The target was a DUF4926 domain-containing protein from Alphaproteobacteria.

Target sequence: MTERPVNEGERTATDAEGQMLREWDGVVLVRALKATAPGNCDAPPDEIPAGTRATAITLLDPERGLFDLECYLDAAGETYAFAHGVGADVRVVERIEDKKAVEI

Starting nanobody, numbered sequentially along the chain: QVQLVESGGGVVQPGRSLRLSCAASGFTDRPIKMGWYRQAPGKQRELVASITITFGFINYADSVKGRFTISRDNSKNTMYLQMNSLKPEDTAVYYCATTTPNSRTREEPDHWGQGTQVTVSS

Every structure here was computed, and every verdict on binding is a prediction from a modeled interface score, not a measurement.

The first design changed the nanobody's isoleucine 32 to methionine and asparagine 59 to glycine. Ile32, in the CDR1 loop, had rested against the target's Trp24, and Asn59, in CDR2, against its Glu78. Predicted affinity stayed about the same, so the starting nanobody remained the parent sequence. In a shifted pose, Met32 reached target Trp24 and Ile57, the binder's Arg30 also met Trp24, and Gly59 had no lasting partner. Gains and losses may have offset each other.

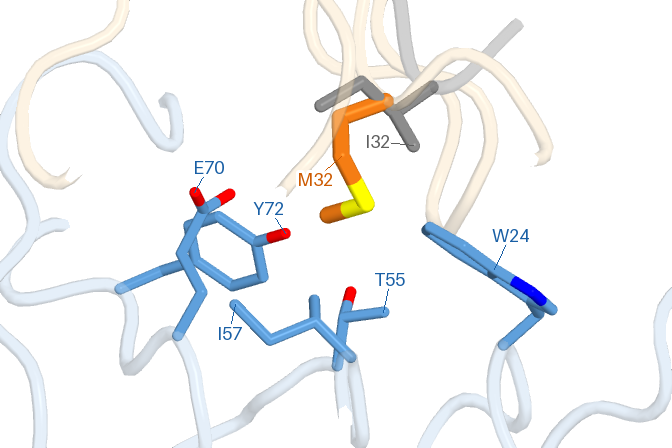
Isoleucine 32 to methionine, with the old side chain gray, the new one orange, and target Trp24, Thr55, Ile57, Glu70 and Tyr72 blue. Dashes in these pictures mark polar contacts in a single prediction; the text goes by what most predictions agree on, which may be fewer bonds.

Next, arginine 30 to phenylalanine was paired with phenylalanine 55 to aspartate. Arg30, in CDR1, had made no consistent contact. Phe55, in CDR2, had nestled among target Gly26, Arg53, Ala54, Tyr72 and Val93, with a backbone hydrogen bond to Glu94. This design was a far poorer predicted binder, and it could not be placed reliably on the target. Burying a charge where a nonpolar ring had been was probably costly, though the two edits were not separated.

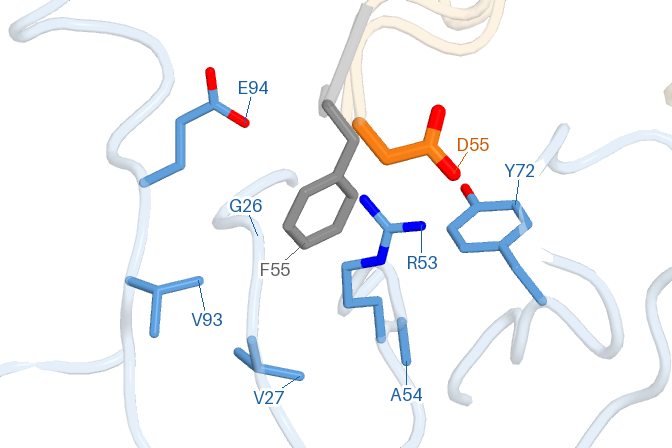
Phenylalanine 55 to aspartate, laid onto the earlier pose, with target Gly26, Val27, Arg53, Ala54, Tyr72, Val93 and Glu94.

Isoleucine 32 to valine trimmed a carbon from the side chain lying against target Trp24. The score was essentially unchanged, and the edit was not kept. Val32 still touched Trp24, while a shift in pose brought the binder's Phe55 against target Glu94. A smaller nonpolar group seemed sufficient here.

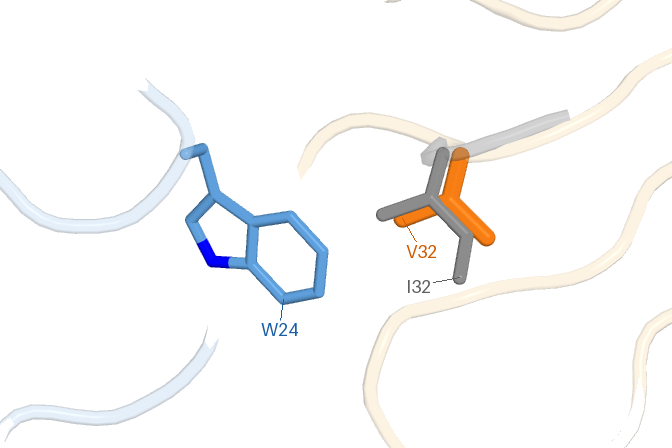
Isoleucine 32 to valine, beside target Trp24.

In CDR3, arginine 106 to glutamine replaced a residue that had formed a salt bridge with target Glu70 and leaned on Tyr80 and Phe82. Predicted affinity held roughly level, leaving the parent sequence in place. Gln106 made a backbone hydrogen bond to target Tyr80. As the binder moved, its Arg30 replaced Ile32 against target Trp24, and its Thr54 settled against target Thr55. The salt bridge was apparently dispensable, perhaps because these adjustments compensated.

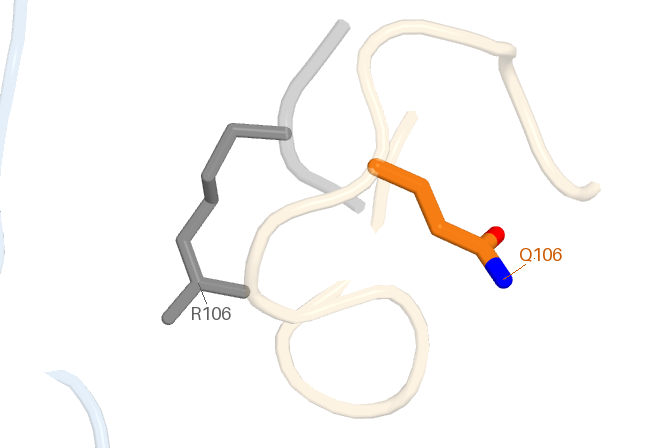
Arginine 106 to glutamine, with the old binder laid onto the new pose.

Phenylalanine 57 to isoleucine altered a CDR2 residue that had touched target Arg53 and Tyr72, along with the loop residues Ala75, Ala76 and Gly77. The edit was expected to reduce affinity sharply, and no dependable binding pose emerged. Isoleucine is also hydrophobic, but it probably could not span the space between strand and loop as a broad, flat ring could.

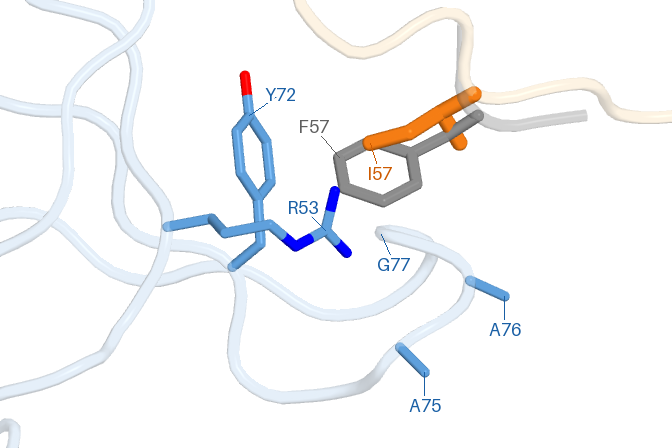
Phenylalanine 57 to isoleucine, with target Arg53, Tyr72, Ala75, Ala76 and Gly77.

Another design combined phenylalanine 57 to glutamine with glutamate 107 to methionine. Besides the ring next to target Tyr72, this replaced a CDR3 residue that had touched target Asn40 and hydrogen-bonded to Tyr80. Predicted affinity was much lower, and the binder's placement became uncertain. A flexible, polar amide was likely a poor substitute for the ring, although the edit at 107 may have contributed.

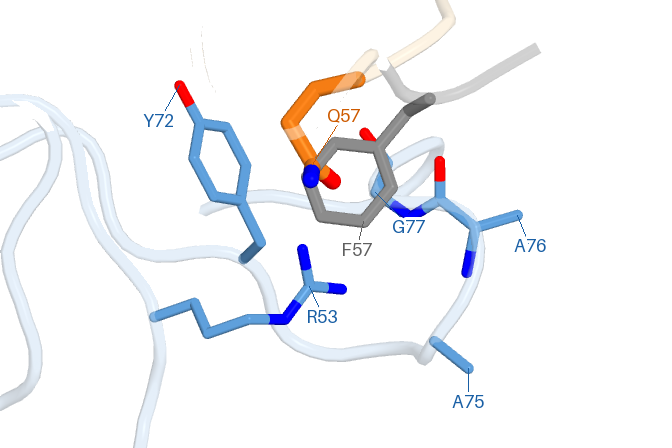
Phenylalanine 57 to glutamine, among target Arg53, Tyr72, Ala75, Ala76 and Gly77.

Isoleucine 53 to threonine put a smaller, more polar residue at a CDR2 position that had lain against target Ile96. The design was neither superior nor inferior by the score, and was not carried forward. Thr53 maintained that contact in a shifted pose, suggesting that it did not require a fully hydrophobic side chain.

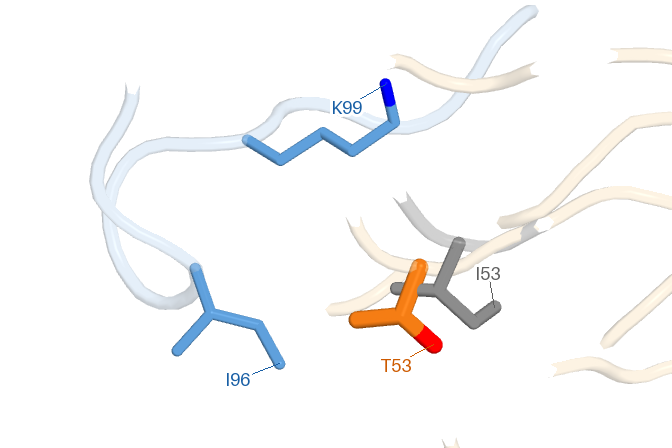
Isoleucine 53 to threonine, near target Ile96 and Lys99.

Isoleucine 53 to valine then came together with phenylalanine 57 to valine, shortening the side chains that had met target Ile96 and the patch around target Tyr72, respectively. The result was far inferior by the score, with no trustworthy pose. Since position 53 had tolerated the similarly sized threonine, losing the ring at 57 was the likelier cause.

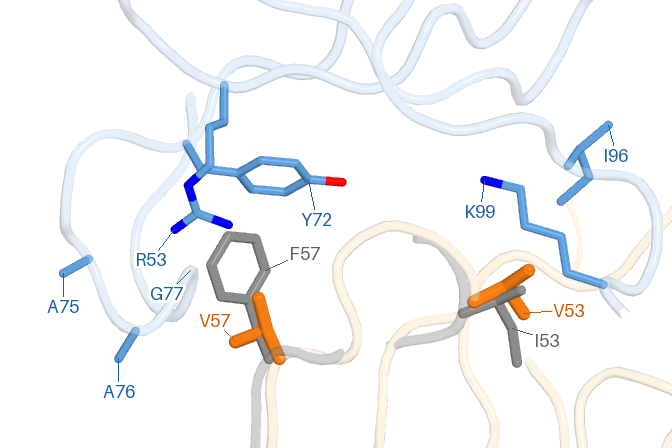
Phenylalanine 57 to valine and isoleucine 53 to valine, with target Arg53, Tyr72, Ala75, Ala76, Gly77, Ile96 and Lys99.

Arginine 30 to isoleucine exchanged a long, charged CDR1 side chain, which had lacked a stable partner, for a compact nonpolar one. Predicted affinity was higher, and this design became the parent sequence. Ile30 lay against target Ile96, and the pose adjusted so that the binder's Ile53 met target Lys99 and its Thr54 pressed against target Thr55. Two isoleucines can shield each other from water, which plausibly explained the gain.

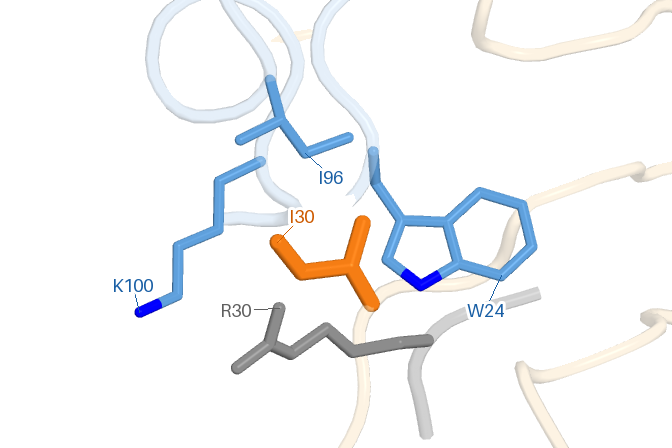
Arginine 30 to isoleucine, with target Trp24, Ile96 and Lys100.

On this background, arginine 106 to lysine changed the positive group in the salt bridge to target Glu70. It gave a poorer predicted binder. Lys106 still formed the bridge, although the binder's Thr54 lost its packing against target Thr55. Glutamine had been tolerated here in the earlier parent sequence, and the local contacts offered no clear explanation.

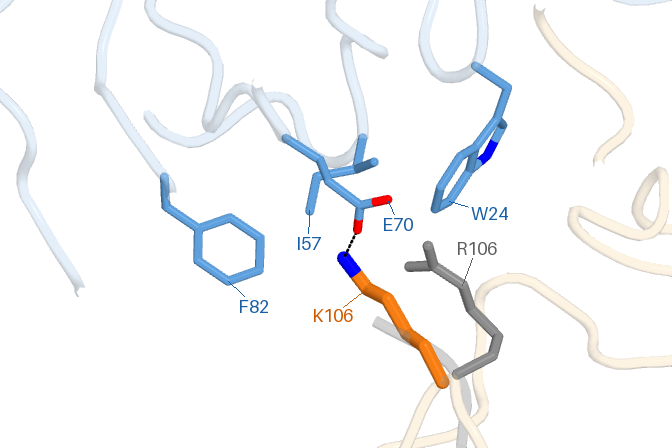
Arginine 106 to lysine, with target Trp24, Ile57, Glu70 and Phe82.

Phenylalanine 55 to leucine put an aliphatic side chain where the ring had sat among target Gly26, Arg53, Ala54, Tyr72 and Val93. Predicted affinity fell steeply, and no convincing complex was modeled. Hydrophobicity alone seemed insufficient. Glycine has no side chain, so the target's Gly26 may leave a hollow in the strand surface that a flat ring fills better than a branched group.

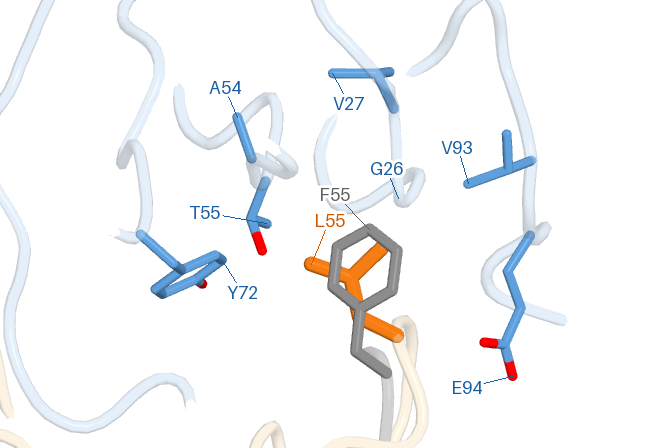
Phenylalanine 55 to leucine, with target Gly26, Val27, Ala54, Thr55, Tyr72, Val93 and Glu94.

Isoleucine 32 to phenylalanine and phenylalanine 55 to tyrosine enlarged the side chain on target Trp24 and added a hydroxyl to the ring over target Gly26. Together they were expected to reduce affinity greatly, and the pose was left unresolved. The hydroxyl may have lacked room or a hydrogen-bonding partner, or Phe32 may have crowded Trp24. Neither edit was tried alone.

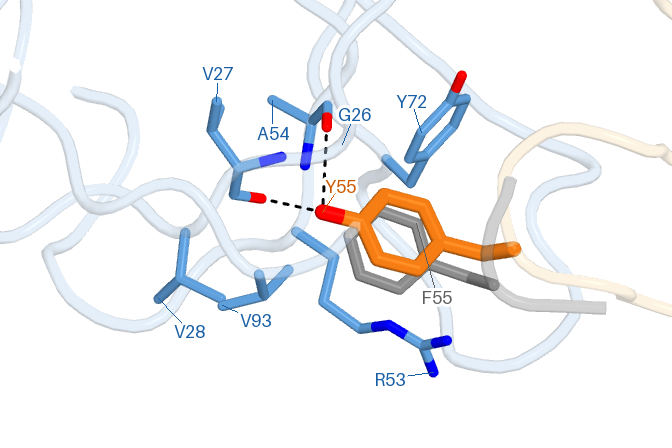
Phenylalanine 55 to tyrosine, with target Gly26, Val27, Val28, Arg53, Ala54, Tyr72 and Val93.

Isoleucine 53 to tryptophan added bulk to a residue that, in this parent sequence, had touched target Lys99 and made a backbone hydrogen bond to it. There was little change in predicted affinity, so isoleucine stayed. Trp53 reached target Ile96 and Lys99 in an altered pose, and the binder's Glu107 hydrogen-bonded to target Tyr80. Tolerance of both threonine and tryptophan suggested a roomy position at the edge of the interface.

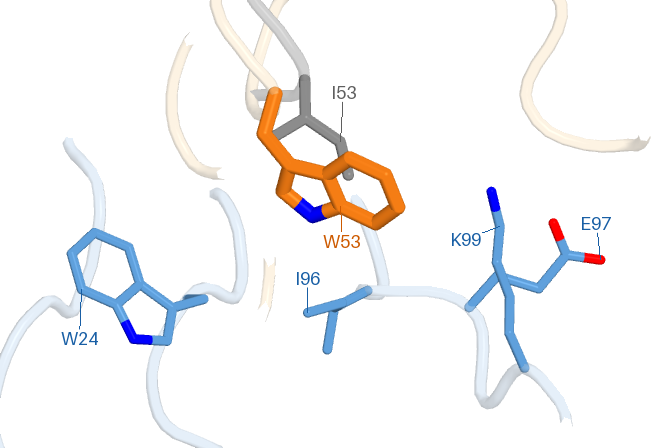
Isoleucine 53 to tryptophan, with target Trp24, Ile96, Glu97 and Lys99.

Proline 31 to valine in CDR1 was combined with threonine 54 to leucine in CDR2. Pro31 had made no persistent contact, while Thr54 had rested on target Thr55. The pair was expected to enhance affinity greatly, and both edits entered the parent sequence. Leu54 fitted against target Gly26, Thr55, Glu94 and Ile96, whereas Val31 only grazed Ile96. The binder's Ile30 also gained target Trp24, and its Ile53 came away from target Lys99. Leucine probably extended the nonpolar surface buried beside the binder's Phe55, but removing proline could also have freed CDR1 to settle, so this comparison could not divide the credit.

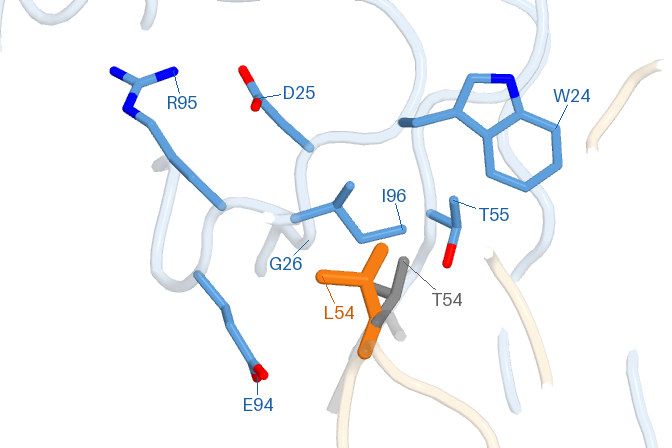
Threonine 54 to leucine, with target Trp24, Asp25, Gly26, Thr55, Glu94, Arg95 and Ile96.

Phenylalanine 55 to leucine was tried again in the new parent sequence, where the ring had contacted target Gly26, Arg53, Tyr72 and Val93. Once more, predicted affinity was far lower and the binder had no reliable placement. The added packing next door evidently could not make up for the ring.

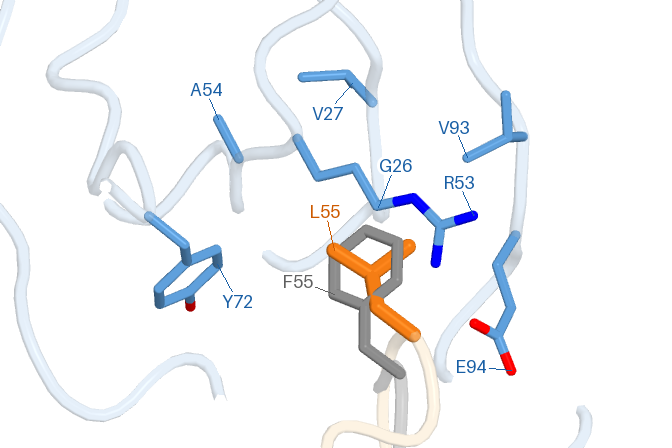
Phenylalanine 55 to leucine, with target Gly26, Val27, Arg53, Ala54, Tyr72, Val93 and Glu94.

Phenylalanine 55 to valine placed a still shorter side chain at the same site over target Gly26. This was a much poorer predicted binder, again without a credible pose. Valine could in principle make the same backbone hydrogen bond to target Glu94, so the missing side-chain volume and shape were the more probable cause.

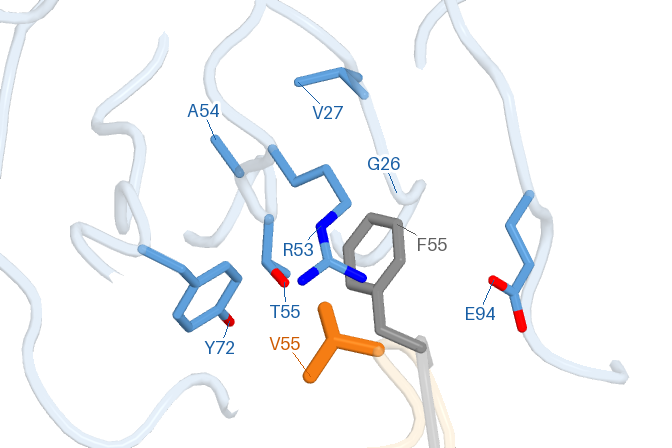
Phenylalanine 55 to valine, laid onto the earlier pose, with target Gly26, Val27, Arg53, Ala54, Thr55, Tyr72 and Glu94.

Leucine 54 to tyrosine introduced a ring where leucine had met target Gly26, Thr55, Glu94 and Ile96. By the score, the design was markedly inferior. Tyr54 lay against target Tyr72 instead, and the binder shifted: its Ile30 lost target Trp24, and its Ile53 traded target Ile96 for Lys99. Tyrosine seemed too long and rigid for the space leucine had occupied.

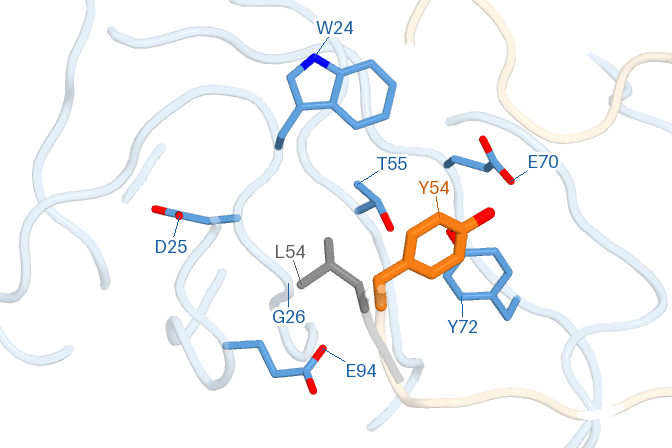
Leucine 54 to tyrosine, with target Trp24, Asp25, Gly26, Thr55, Glu70, Tyr72 and Glu94.

Isoleucine 30 to lysine was paired with phenylalanine 57 to isoleucine. Ile30 had bridged target Trp24 and Ile96, and Phe57 had covered target Arg53, Tyr72, Ala76 and Gly77. Predicted affinity was lower. Lys30 still touched Ile96 but brought its positive charge near target Arg22, while the binder's Ile57 reached only Tyr72 and Gly77. Repulsion and thinner packing could both have mattered. Unlike the earlier design with isoleucine at 57, this one retained a pose, perhaps helped by the binder's Leu54, which also met target Trp24 and Asp25.

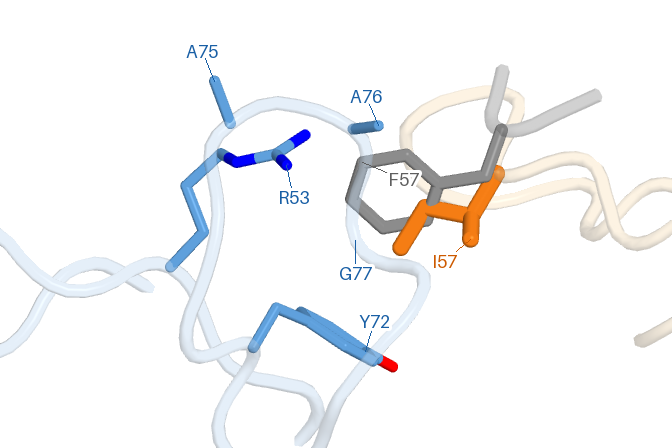
Phenylalanine 57 to isoleucine, beside target Arg53, Tyr72, Ala75, Ala76 and Gly77.

Leucine 54 to asparagine put a polar group of similar shape where leucine had lain among target Gly26, Thr55, Glu94 and Ile96. The edit was expected to reduce affinity. Asn54 hydrogen-bonded to target Thr55 and the backbone of Trp24, and a shift in pose brought the binder's Ile53 against target Lys99 and its Phe55 against target Glu94. Such hydrogen bonds largely replace ones already made with water, so they probably did not repay the lost nonpolar packing.

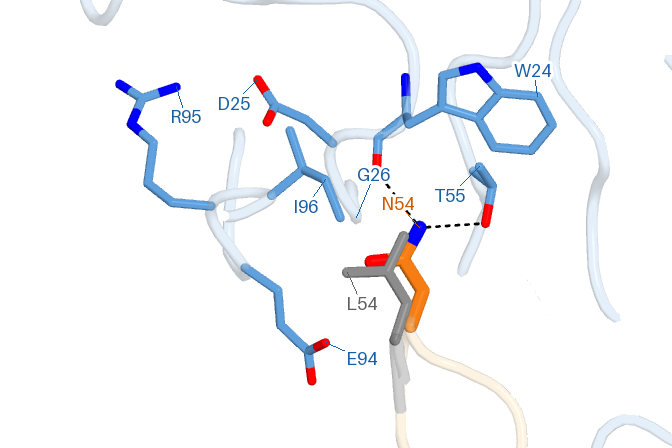
Leucine 54 to asparagine, with target Trp24, Asp25, Gly26, Thr55, Glu94, Arg95 and Ile96.

The best design in the series carried arginine 30 to isoleucine, proline 31 to valine and threonine 54 to leucine. Its predicted affinity was far higher than that of the starting nanobody, and its interface was modeled with moderate confidence.

Final sequence: QVQLVESGGGVVQPGRSLRLSCAASGFTDIVIKMGWYRQAPGKQRELVASITILFGFINYADSVKGRFTISRDNSKNTMYLQMNSLKPEDTAVYYCATTTPNSRTREEPDHWGQGTQVTVSS

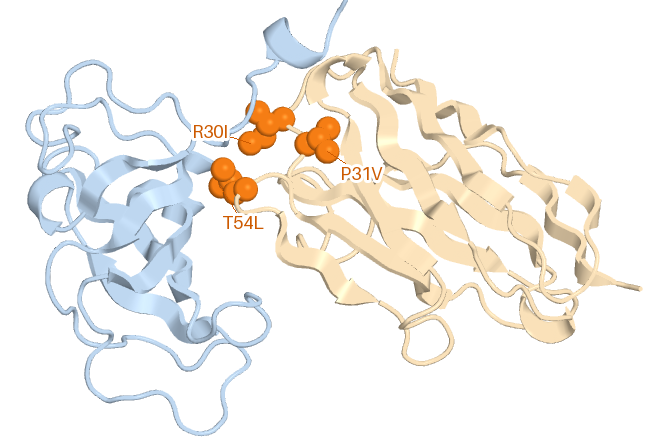
The whole final complex, with the target pale blue, the binder pale orange, and side chains that differ from the start as orange spheres.

Against this target, the predictions favored a closely fitted hydrophobic CDR2. That meant phenylalanine at binder position 55, over target Gly26, Arg53, Tyr72 and Val93, and another at 57, reaching from Tyr72 to the loop at Ala76 and Gly77. Every design that replaced either was a poorer predicted binder. At binder position 54, leucine was preferred to both bulky tyrosine and polar asparagine. In CDR1, the predictions favored aliphatic side chains at 30 and 32 against target Trp24 and Ile96, while the contribution of Val31 remained unsettled. The binder's Pro101 and Arg106 also flanked target Trp24, and its Phe27 touched target Val102.

Binder position 53 accepted both small and large side chains. Arginine was preferred to lysine at 106, although its salt bridge did not appear essential. The changes to avoid, by these predictions, were smaller or polar replacements for the two CDR2 phenylalanines, a bulky or polar residue at 54, and probably a positive charge at 30.